# Changing a nanobody against YcnE, step by step

The target is the putative monooxygenase YcnE from Planctomycetota, possibly one domain of a longer protein.

Target sequence: MSISKLITIKAKLNNEQNLLELLKEMVAESKKEMGCLTYDLYQETQNPREFSLMETWESKEDLKAHKQSEHFKYFVLKAPELIEDKSSVELIHHA

Starting nanobody: QVQLQESGGGLVQAGGSLKLSCTASGLILFFFTLGWFRQIARKKREFVASIETYDGDTNYLDSVKGRFIISRDDAKNTLYLQMNSLKPEDTAVYYCAAARGFVEFTDDSEPDYWGQGTQVTVSS

Backbone model:
């Protein structure tokens, strides 16, 4: 069944633009993947260090493939130097 | 450097419960696979449970599914294993482990970091 996740990422101070650029690259590449139903990036208007990704994948296998992709591996390599905090929740889509 | 320290082991009667903890110190573990392995006396080490720190995805050894629950507290940088309905065959030294990235742990996996282990003994 489809899997929806909300990933919230807080940039380190003064790294907001660098993290935004990295996340935009993730969005562009992730939307090309088989099984990527939703991959949308948001930034809080009043807290510009706070970003959110809304992701929906058609299957667990598609999400696994996403986490093994070259763009995800690049993100894993670069993001730690830009990120202060991260959280995630799995969501049920109701409407 | 990531350093892992287990606690919570001990002696418990069959049917009982224990909760193991593993505290990580050093770097924040945003993109790791964390897990528990166990070493039963005179047997190969076996994989027990794992959790991916990015999105919370979990995997379990079939024989512990429904009895063991892996979880973590991101704020405390602590990994847990809630072990319920314990059986004598669960007696082992339990090890916390961490690997960079998102790997599917098996009995033969070589995680990047290991704890020192905590003994769980289940009496009949």
């Amino acid at each position: 069944m489809s899997i929806s996740k909300l990933i919230t990422i807080k940039a380190k101070l003064n790294n907001e633009q660098n993290l935004l650029e990295l996340l935009k690259e993730m969005v562009a590449e992730s939307k090309k993947e088989m099984g990527c139903l939703t991959y949308d990036l948001y930034q809080e208007t009043q807290n510009p260090r706070e970003f959110s990704l809304m992701e929906t994948w058609e299957s667990k296998e598609d999400l696994k493939a996403h986490k093994q992709s070259e763009h995800f591996k690049y993100f894993v390599l670069k993001a730690p130097e830009l990120i202060e905090d991260k959280s995630s929740v799995e969501l049920i889509h109701h409407a | 450097q990531v350093q892992l320290q287990e606690s919570g082991g001990g002696l418990v009667q069959a049917g009982g419960s224990l909760k193991l903890s593993c505290t990580a110190s050093g770097l924040i573990l945003f993109f790791f696979t964390l897990g528990w392995f166990r070493q039963i006396a005179r047997k190969k080490r076996e994989f027990v449970a794992s959790i991916e720190t990015y999105d919370g995805d979990t995997n379990y050894l079939d024989s512990v599914k429904g009895r063991f629950i892996i979880s973590r507290d991101d704020a405390k940088n602590t990994l847990y294993l809630q072990m319920n309905s314990l059986k004598p065959e669960d007696t082992a030294v339990y090890y916390c482990a961490a690997a960079r990235g998102f790997v599917e742990f098996t009995d033969d996996s070589e995680p990047d970091y290991w704890g020192q282990g905590t003994q769980v003994t289940v009496s009949s």

Nothing here was measured: each complex was modelled by computer, and the effect on binding was judged from the predicted structure and how favorable its interface looked. Residues are counted straight along each chain, not by an antibody numbering scheme.

## Step 1: F30G/D55E/F102P

This step changed one residue in each of the nanobody's three binding loops, CDR1, CDR2 and CDR3. The triple variant had far lower predicted affinity than the working design, which at this point was the starting nanobody, so that stayed in place. There, Phe30 packed against target Ile83, Asp85 and Lys86, Asp55 formed salt bridges with target Lys5 and Lys67, and Phe102 lay against target Lys67 and Phe72. The variant gave no dependable pose, so its new contacts can't be read. Glycine and proline probably cost nonpolar surface that the two phenylalanines had supplied, but the three effects can't be separated.

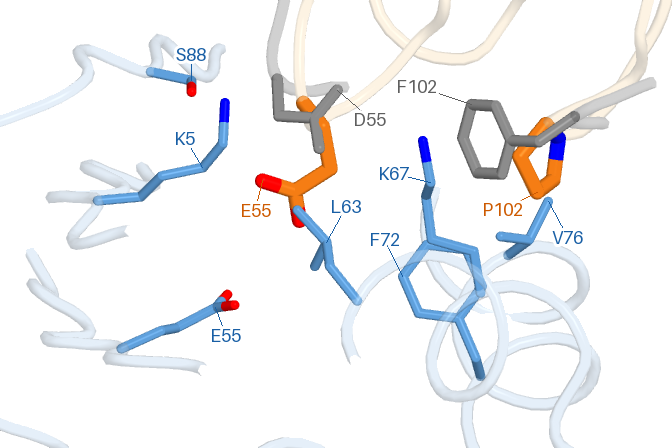
Close-up of D55E and F102P, with the old side chains gray, the new ones orange and target residues, including Lys5, Lys67 and Phe72, in blue. Throughout, dashed lines are the polar contacts of just the one model drawn; the text counts only contacts that most of the models share.

## Step 2: F31Q/D57P

Next came a change in CDR1 and another in CDR2. Together they underperformed the working design in silico by a wide margin, and neither was kept. Phe31 had been packed among target Phe75, Val76, Ala79 and Pro80, a thoroughly greasy patch, while Asp57 had paired with target Lys67. No trustworthy placement emerged for the variant. A likely reason is that glutamine is too polar for that patch, though losing the acid at 57 may have hurt as well.

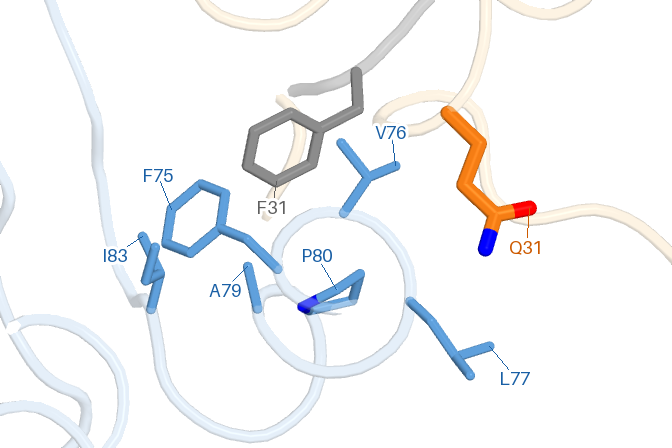
Close-up of F31Q beside target Phe75, Val76, Ala79 and Pro80.

## Step 3: T53E/Y54Q

Both changes sat side by side in CDR2. Predicted affinity was much lower, and the working design stood. Before the change, the backbone of Thr53 hydrogen-bonded to target Lys86. Tyr54 did more: it packed on target Ile7, Phe72 and Lys86, hydrogen-bonded to target Glu55, and made backbone hydrogen bonds to Lys86 and Ser88. The model couldn't settle the variant's pose. Glutamine has no aromatic ring to lay against Phe72, which may be part of the trouble, but the pair was only tested together.

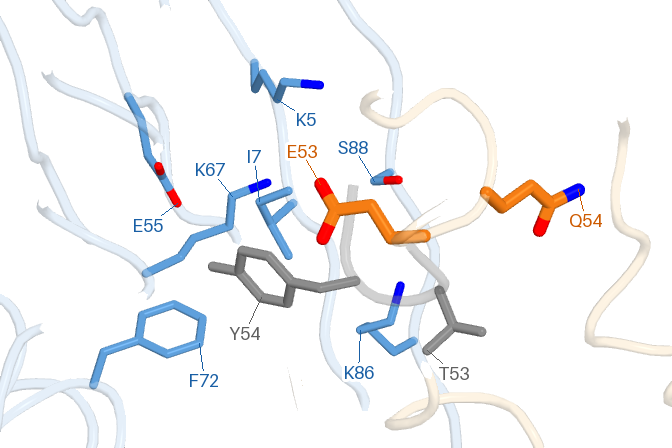
Close-up of T53E and Y54Q, the variant laid onto the earlier design's pose, with target Glu55, Phe72, Lys86 and Ser88 among the residues drawn.

## Step 4: F30L/D57E

Here we return to positions 30 and 57 with different side chains. This pair outperformed the working design in silico and became the new working design. Leu30 kept only the packing on target Lys86, giving up Ile83 and Asp85. Glu57 exchanged the salt bridge with Lys67 for one with target Lys5, and also packed on Lys5 and Leu63. Its charge did come near target Glu90, which is a small blemish. Elsewhere, binder Phe31 picked up packing on Phe72, and Asp55 lost its salt bridge with Lys5 but kept the one with Lys67. Glutamate's extra length probably helped it reach Lys5 while keeping the negative charge. How much each change contributed is unknown.

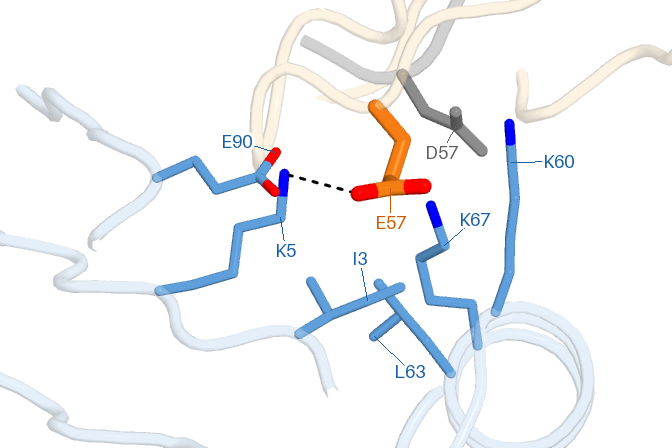
Close-up of D57E, with target Lys5, Leu63, Lys67 and Glu90 among the residues drawn.

## Step 5: E52D/Y54V/G56D

Three CDR2 changes went in at once. The result ranked far below the working design on predicted affinity and was dropped. Asp52 held the salt bridge with target Lys67 that Glu52 had made. Asp56 found no steady partner on the target. Val54 still touched Phe72 and gained Lys67, but it lost Ile7, Phe75 and Lys86, along with the backbone hydrogen bonds to Lys86 and Ser88. The whole pose shifted too. Valine is much smaller than tyrosine, so it may simply have covered too little of this surface.

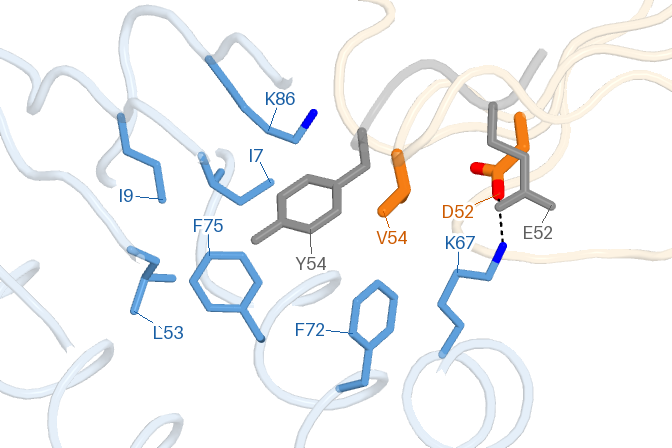
Close-up of E52D and Y54V, with target Lys67, Phe72, Phe75 and Lys86 among the residues drawn.

## Step 6: E57W/E104Q

One acid in CDR2 and one in CDR3 were replaced by neutral residues. Predicted affinity fell sharply, so the working design was unchanged. Trp57 wasn't idle: it packed on target Lys60, Lys64 and Lys67. But the salt bridge from Glu57 to Lys5 was gone, and at 104 a salt bridge with Lys64 became a hydrogen bond. Phe31 and Tyr54 also lost some packing. With so many lysines nearby, giving up two negative charges is a plausible cause.

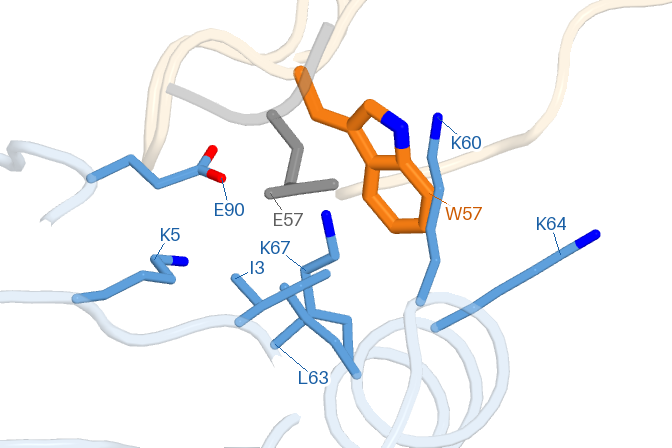
Close-up of E57W, with target Lys5, Lys60, Lys64 and Lys67 among the residues drawn.

## Step 7: I28Q/F31Y

Both changes were in CDR1, and F31Y adds just one hydroxyl group to the ring. In silico the pair underperformed badly, and the working design carried on. Ile28 had made only slight contact with target Glu84, whereas Phe31 was buried against Phe72, Phe75, Val76, Ala79 and Pro80. The variant's pose was too uncertain to interpret. The hydroxyl may be unwelcome among those nonpolar side chains, but I28Q can't be ruled out as a contributor.

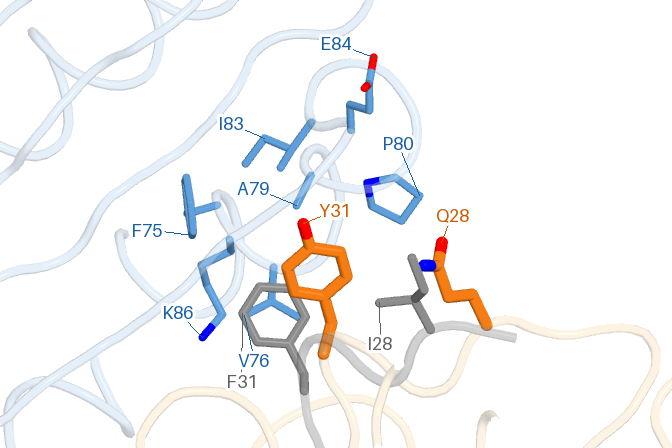
Close-up of I28Q and F31Y, with target Phe75, Val76, Ala79, Pro80 and Glu84 among the residues drawn.

## Step 8: T53Q/N59S

These two CDR2 changes left predicted affinity far lower, and neither was taken forward. Gln53 preserved the backbone hydrogen bond to target Lys86. Ser59, however, lost the hydrogen bond that Asn59 had made to Lys60. The pose shifted: Tyr54 gained contact with target Glu55 and Asp55 regained its salt bridge with Lys5, while Phe31 came away from Phe72, Phe75 and Val76. Serine is shorter than asparagine and perhaps couldn't reach Lys60, though that alone hardly explains so large a drop.

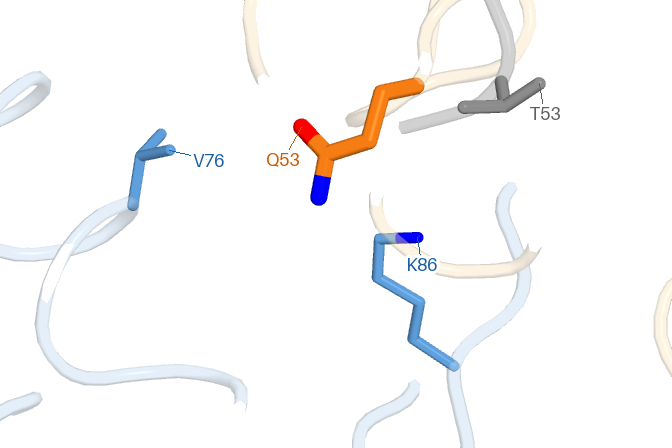
Close-up of T53Q near target Val76 and Lys86.

## Step 9: F31H/Y54M

Now two large aromatic residues were swapped, one in CDR1 and one in CDR2. The double variant was predicted to bind much more weakly, so the working design held. Both positions had leaned on target Phe72 and Phe75, with Phe31 extending to Val76, Ala79 and Pro80, and Tyr54 to Ile7 and Lys86. What replaced those contacts is unclear, because no reliable pose came back. Histidine keeps a ring but is more polar, a probable poor match for the greasy patch around 31.

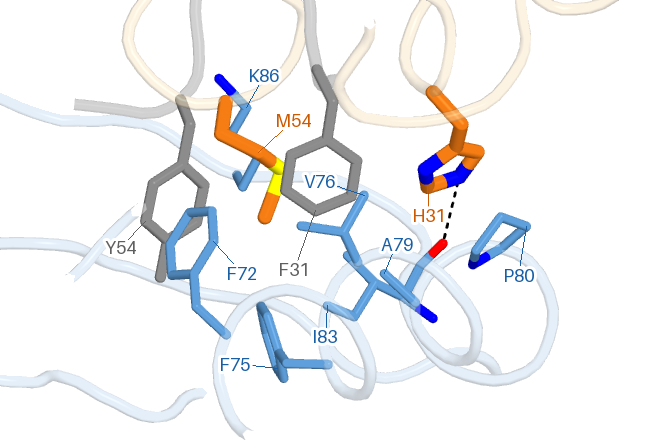
Close-up of F31H and Y54M, with target Phe72, Phe75, Val76, Pro80 and Lys86 among the residues drawn.

## Step 10: D55N/F102W

One change removed a charge from CDR2, and the other enlarged an aromatic residue in CDR3. Predicted affinity was again far lower, and the working design remained. Asp55 had bridged to target Lys67, packed on Lys5 and Lys67, and hydrogen-bonded to Lys5 through its backbone. Phe102 had packed on Lys67 and Phe72. The modelled complex was too unsettled to show new contacts. Asparagine is close to aspartate in size but has no charge to offer a lysine, which may matter here. Nothing in the contacts tells us whether tryptophan did harm.

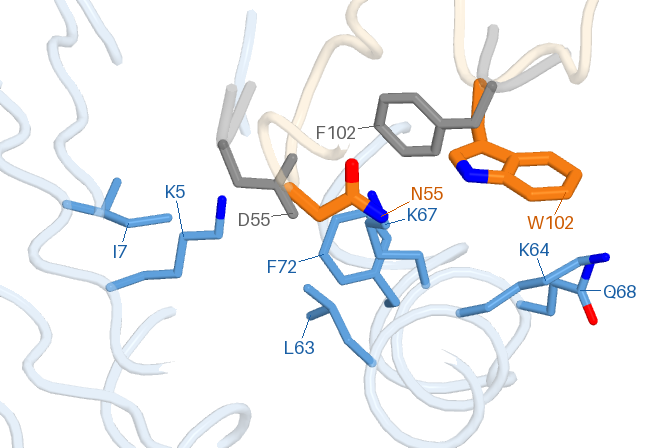
Close-up of D55N and F102W, the variant laid onto the earlier design's pose, with target Lys5, Lys64, Lys67 and Phe72 among the residues drawn.

## Step 11: L30A/Y54P

This step trimmed Leu30 in CDR1 and put a proline at 54 in CDR2. The pair fell well short of the working design in silico and was set aside. Leu30 had packed on target Lys86; Tyr54 had covered Ile7, Phe72, Phe75 and Lys86. Once more, the prediction gave no firm pose. Both replacements are smaller, so lost contact area is a reasonable guess, with the share of each unknown.

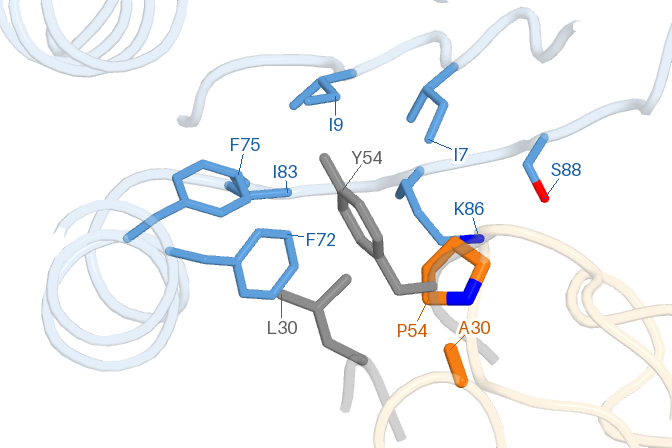
Close-up of L30A and Y54P, the variant laid onto the earlier design's pose, with target Ile7, Phe72, Phe75 and Lys86 among the residues drawn.

## Step 12: Y54T/N59G/F102E

Two changes fell in CDR2 and one in CDR3. Computed affinity dropped steeply, and the working design was retained. At stake were Tyr54's broad packing, Asn59's hydrogen bond to target Lys60, and Phe102's packing on Lys67 and Phe72. The variant's own contacts couldn't be resolved. Glu102 might have been expected to suit the nearby lysines, yet any such benefit didn't rescue the trio. The loss of two aromatic rings is a likely factor.

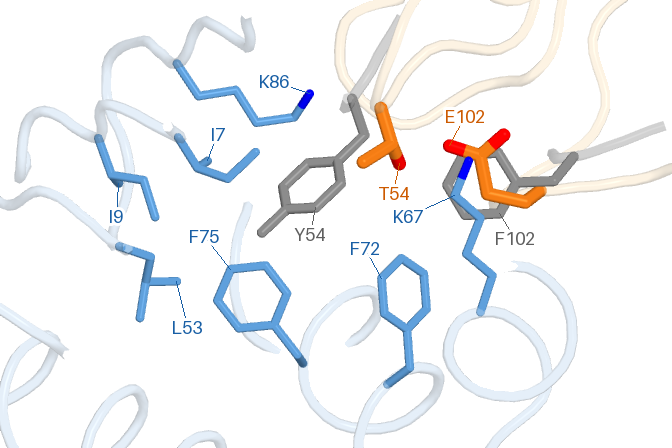
Close-up of Y54T and F102E, with target Lys67, Phe72, Phe75 and Lys86 among the residues drawn.

## Step 13: F31Y/D55N

Two changes we have already met, each with another partner, were now combined. The pairing was far worse in predicted affinity, and the working design stayed put. The old contacts were Phe31's nonpolar patch and Asp55's links to target Lys5 and Lys67. No pose was firm enough to show what followed. An added hydroxyl at 31 and a lost charge at 55 both fit the result, but it doesn't separate them.

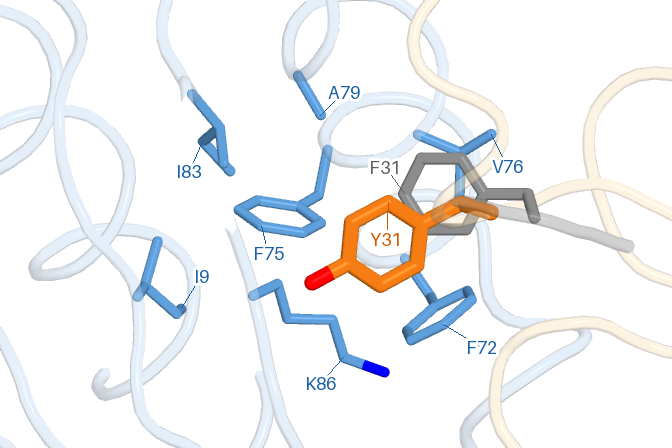
Close-up of F31Y, with target Phe72, Phe75, Val76 and Ala79 among the residues drawn.

## Step 14: Y54F/F102Y

In effect, a hydroxyl left CDR2 and another appeared in CDR3. Predicted affinity was higher, and both changes entered the working design. Phe54 packed on target Phe72 and Val76 and kept the backbone hydrogen bond to Ser88, though it lost other contacts. Tyr102 packed on Lys64, Lys67 and Gln68 instead of Lys67 and Phe72. The pose shifted, moving Leu30 onto Asp85 and Phe31 away from Phe72 and Val76. Each site kept an aromatic ring, with the more polar one now beside polar residues; that may be why the pair was tolerated, but credit can't be divided.

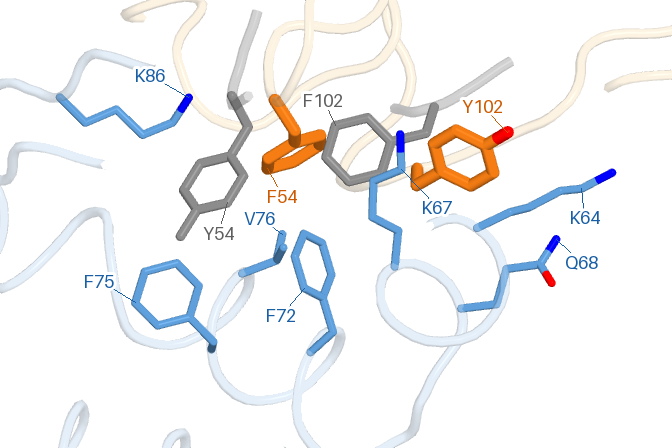
Close-up of Y54F and F102Y, with target Lys64, Lys67, Gln68, Phe72 and Val76 among the residues drawn.

## Step 15: E52D/T53V/G56D

E52D and G56D returned, this time with T53V and with Phe54 beside them. The trio outperformed the working design in silico and replaced it. Asp52 kept the salt bridge with target Lys67. Val53 gave up its backbone hydrogen bond to Lys86 but packed on Phe72. Asp56, where glycine had made no steady contact, now formed a salt bridge with Lys86 and a hydrogen bond to Ser88. That new charge pairing is a sensible explanation, though not an isolated one.

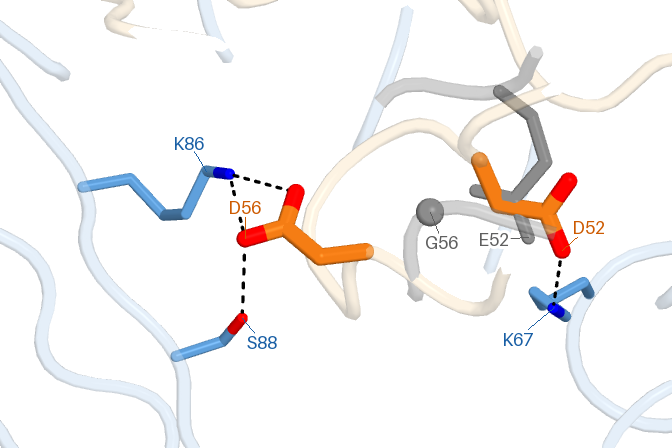
Close-up of E52D and G56D near target Lys67, Lys86 and Ser88.

## Step 16: F31L/Y102H

Position 31 in CDR1 received another nonpolar residue, and 102 in CDR3 received histidine. The variant was far weaker by prediction, and the working design was kept. Leu31 still packed, on target Val76, Leu77 and Pro80. His102 touched only Lys67, where Tyr102 had also reached Lys64 and Gln68. Asp55 lost its backbone hydrogen bond to Lys5, and Asp56 its hydrogen bond to Ser88. Neither new residue matches the ring it replaced in size, which may have weakened the fit.

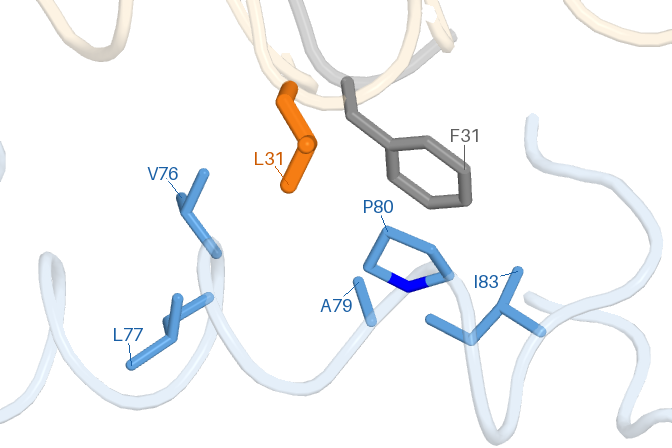
Close-up of F31L, with target Val76, Leu77, Ala79 and Pro80 among the residues drawn.

## Step 17: L30D/D56S/E104M

This step placed an acid in CDR1 and removed one each from CDR2 and CDR3. Predicted affinity was far lower, and the working design didn't change. Leu30 had packed on target Asp85 and Lys86, Asp56 had paired with Lys86, and Glu104 with Lys64. The variant's pose was too doubtful to read. Losing two acids that faced lysines is the simplest inference, and Asp30 may also have met repulsion from Asp85.

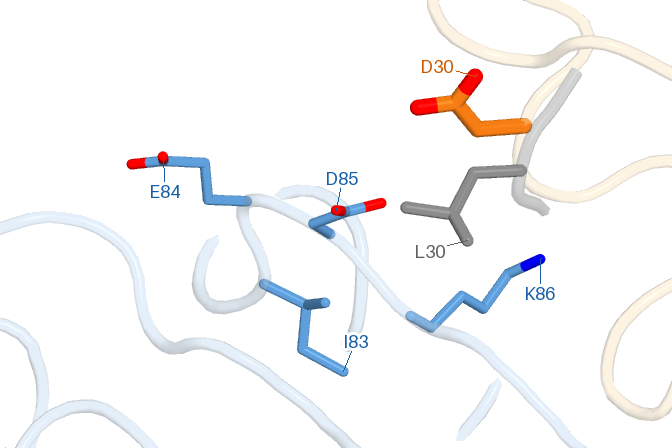
Close-up of L30D near target Ile83, Glu84, Asp85 and Lys86.

## The design that came out on top

The best design was the one formed at step 15. It carries F30L/E52D/T53V/Y54F/G56D/D57E/F102Y, and its predicted affinity is far higher than the starting nanobody's.

Final nanobody: QVQLQESGGGLVQAGGSLKLSCTASGLILLFFTLGWFRQIARKKREFVASIDVFDDETNYLDSVKGRFIISRDDAKNTLYLQMNSLKPEDTAVYYCAAARGYVEFTDDSEPDYWGQGTQVTVSS

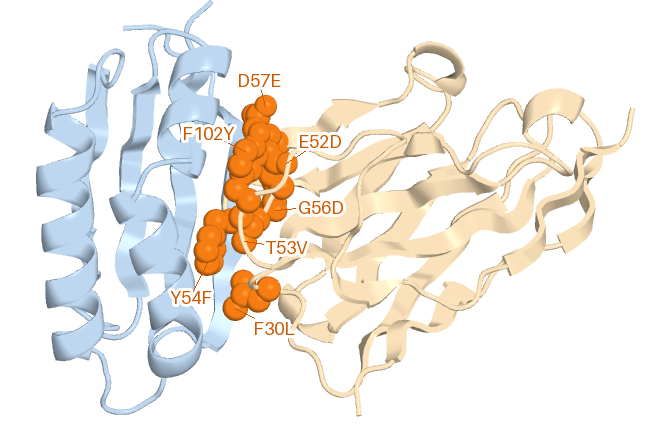
The whole final complex, with the target pale blue, the binder pale orange and the side chains that differ from the start shown as orange spheres.

## What this target wants from a binder

The predictions favor a greasy center surrounded by negative charge. At the center, binder position 31 should stay phenylalanine: glutamine, tyrosine, histidine and leucine all appeared in much weaker variants, always with a partner change. Position 54 favors a large aromatic residue, tyrosine or phenylalanine, against target Phe72, Phe75 and Lys86. Position 53 accepted valine, and position 30 leucine, where glycine, alanine and aspartate came with losses.

Around that center, target Lys5, Lys60, Lys64, Lys67 and Lys86 call for acids. The final model answers them with Asp52, Asp55, Asp56, Glu57 and Glu104. Keep aspartate at 55, since even glutamate came with a large loss, and keep an acid at 57 and 104. Position 56 deserves more caution: aspartate appeared in both a failed trio and a successful one, so its value may depend on its neighbors. At 102, tyrosine sits well beside Lys64, Lys67 and Gln68, while proline, tryptophan, glutamate and histidine all came with losses. Asn59 is best left alone.

What to avoid is polar groups at 31, small or flexible side chains at 54, and neutral replacements for acids that face lysines. Watch for like charges as well: in the final model, Glu57 still lies near target Glu90, and framework Arg72 near target Lys86. Because every step changed several residues at once, these are preferences to test singly, not settled rules.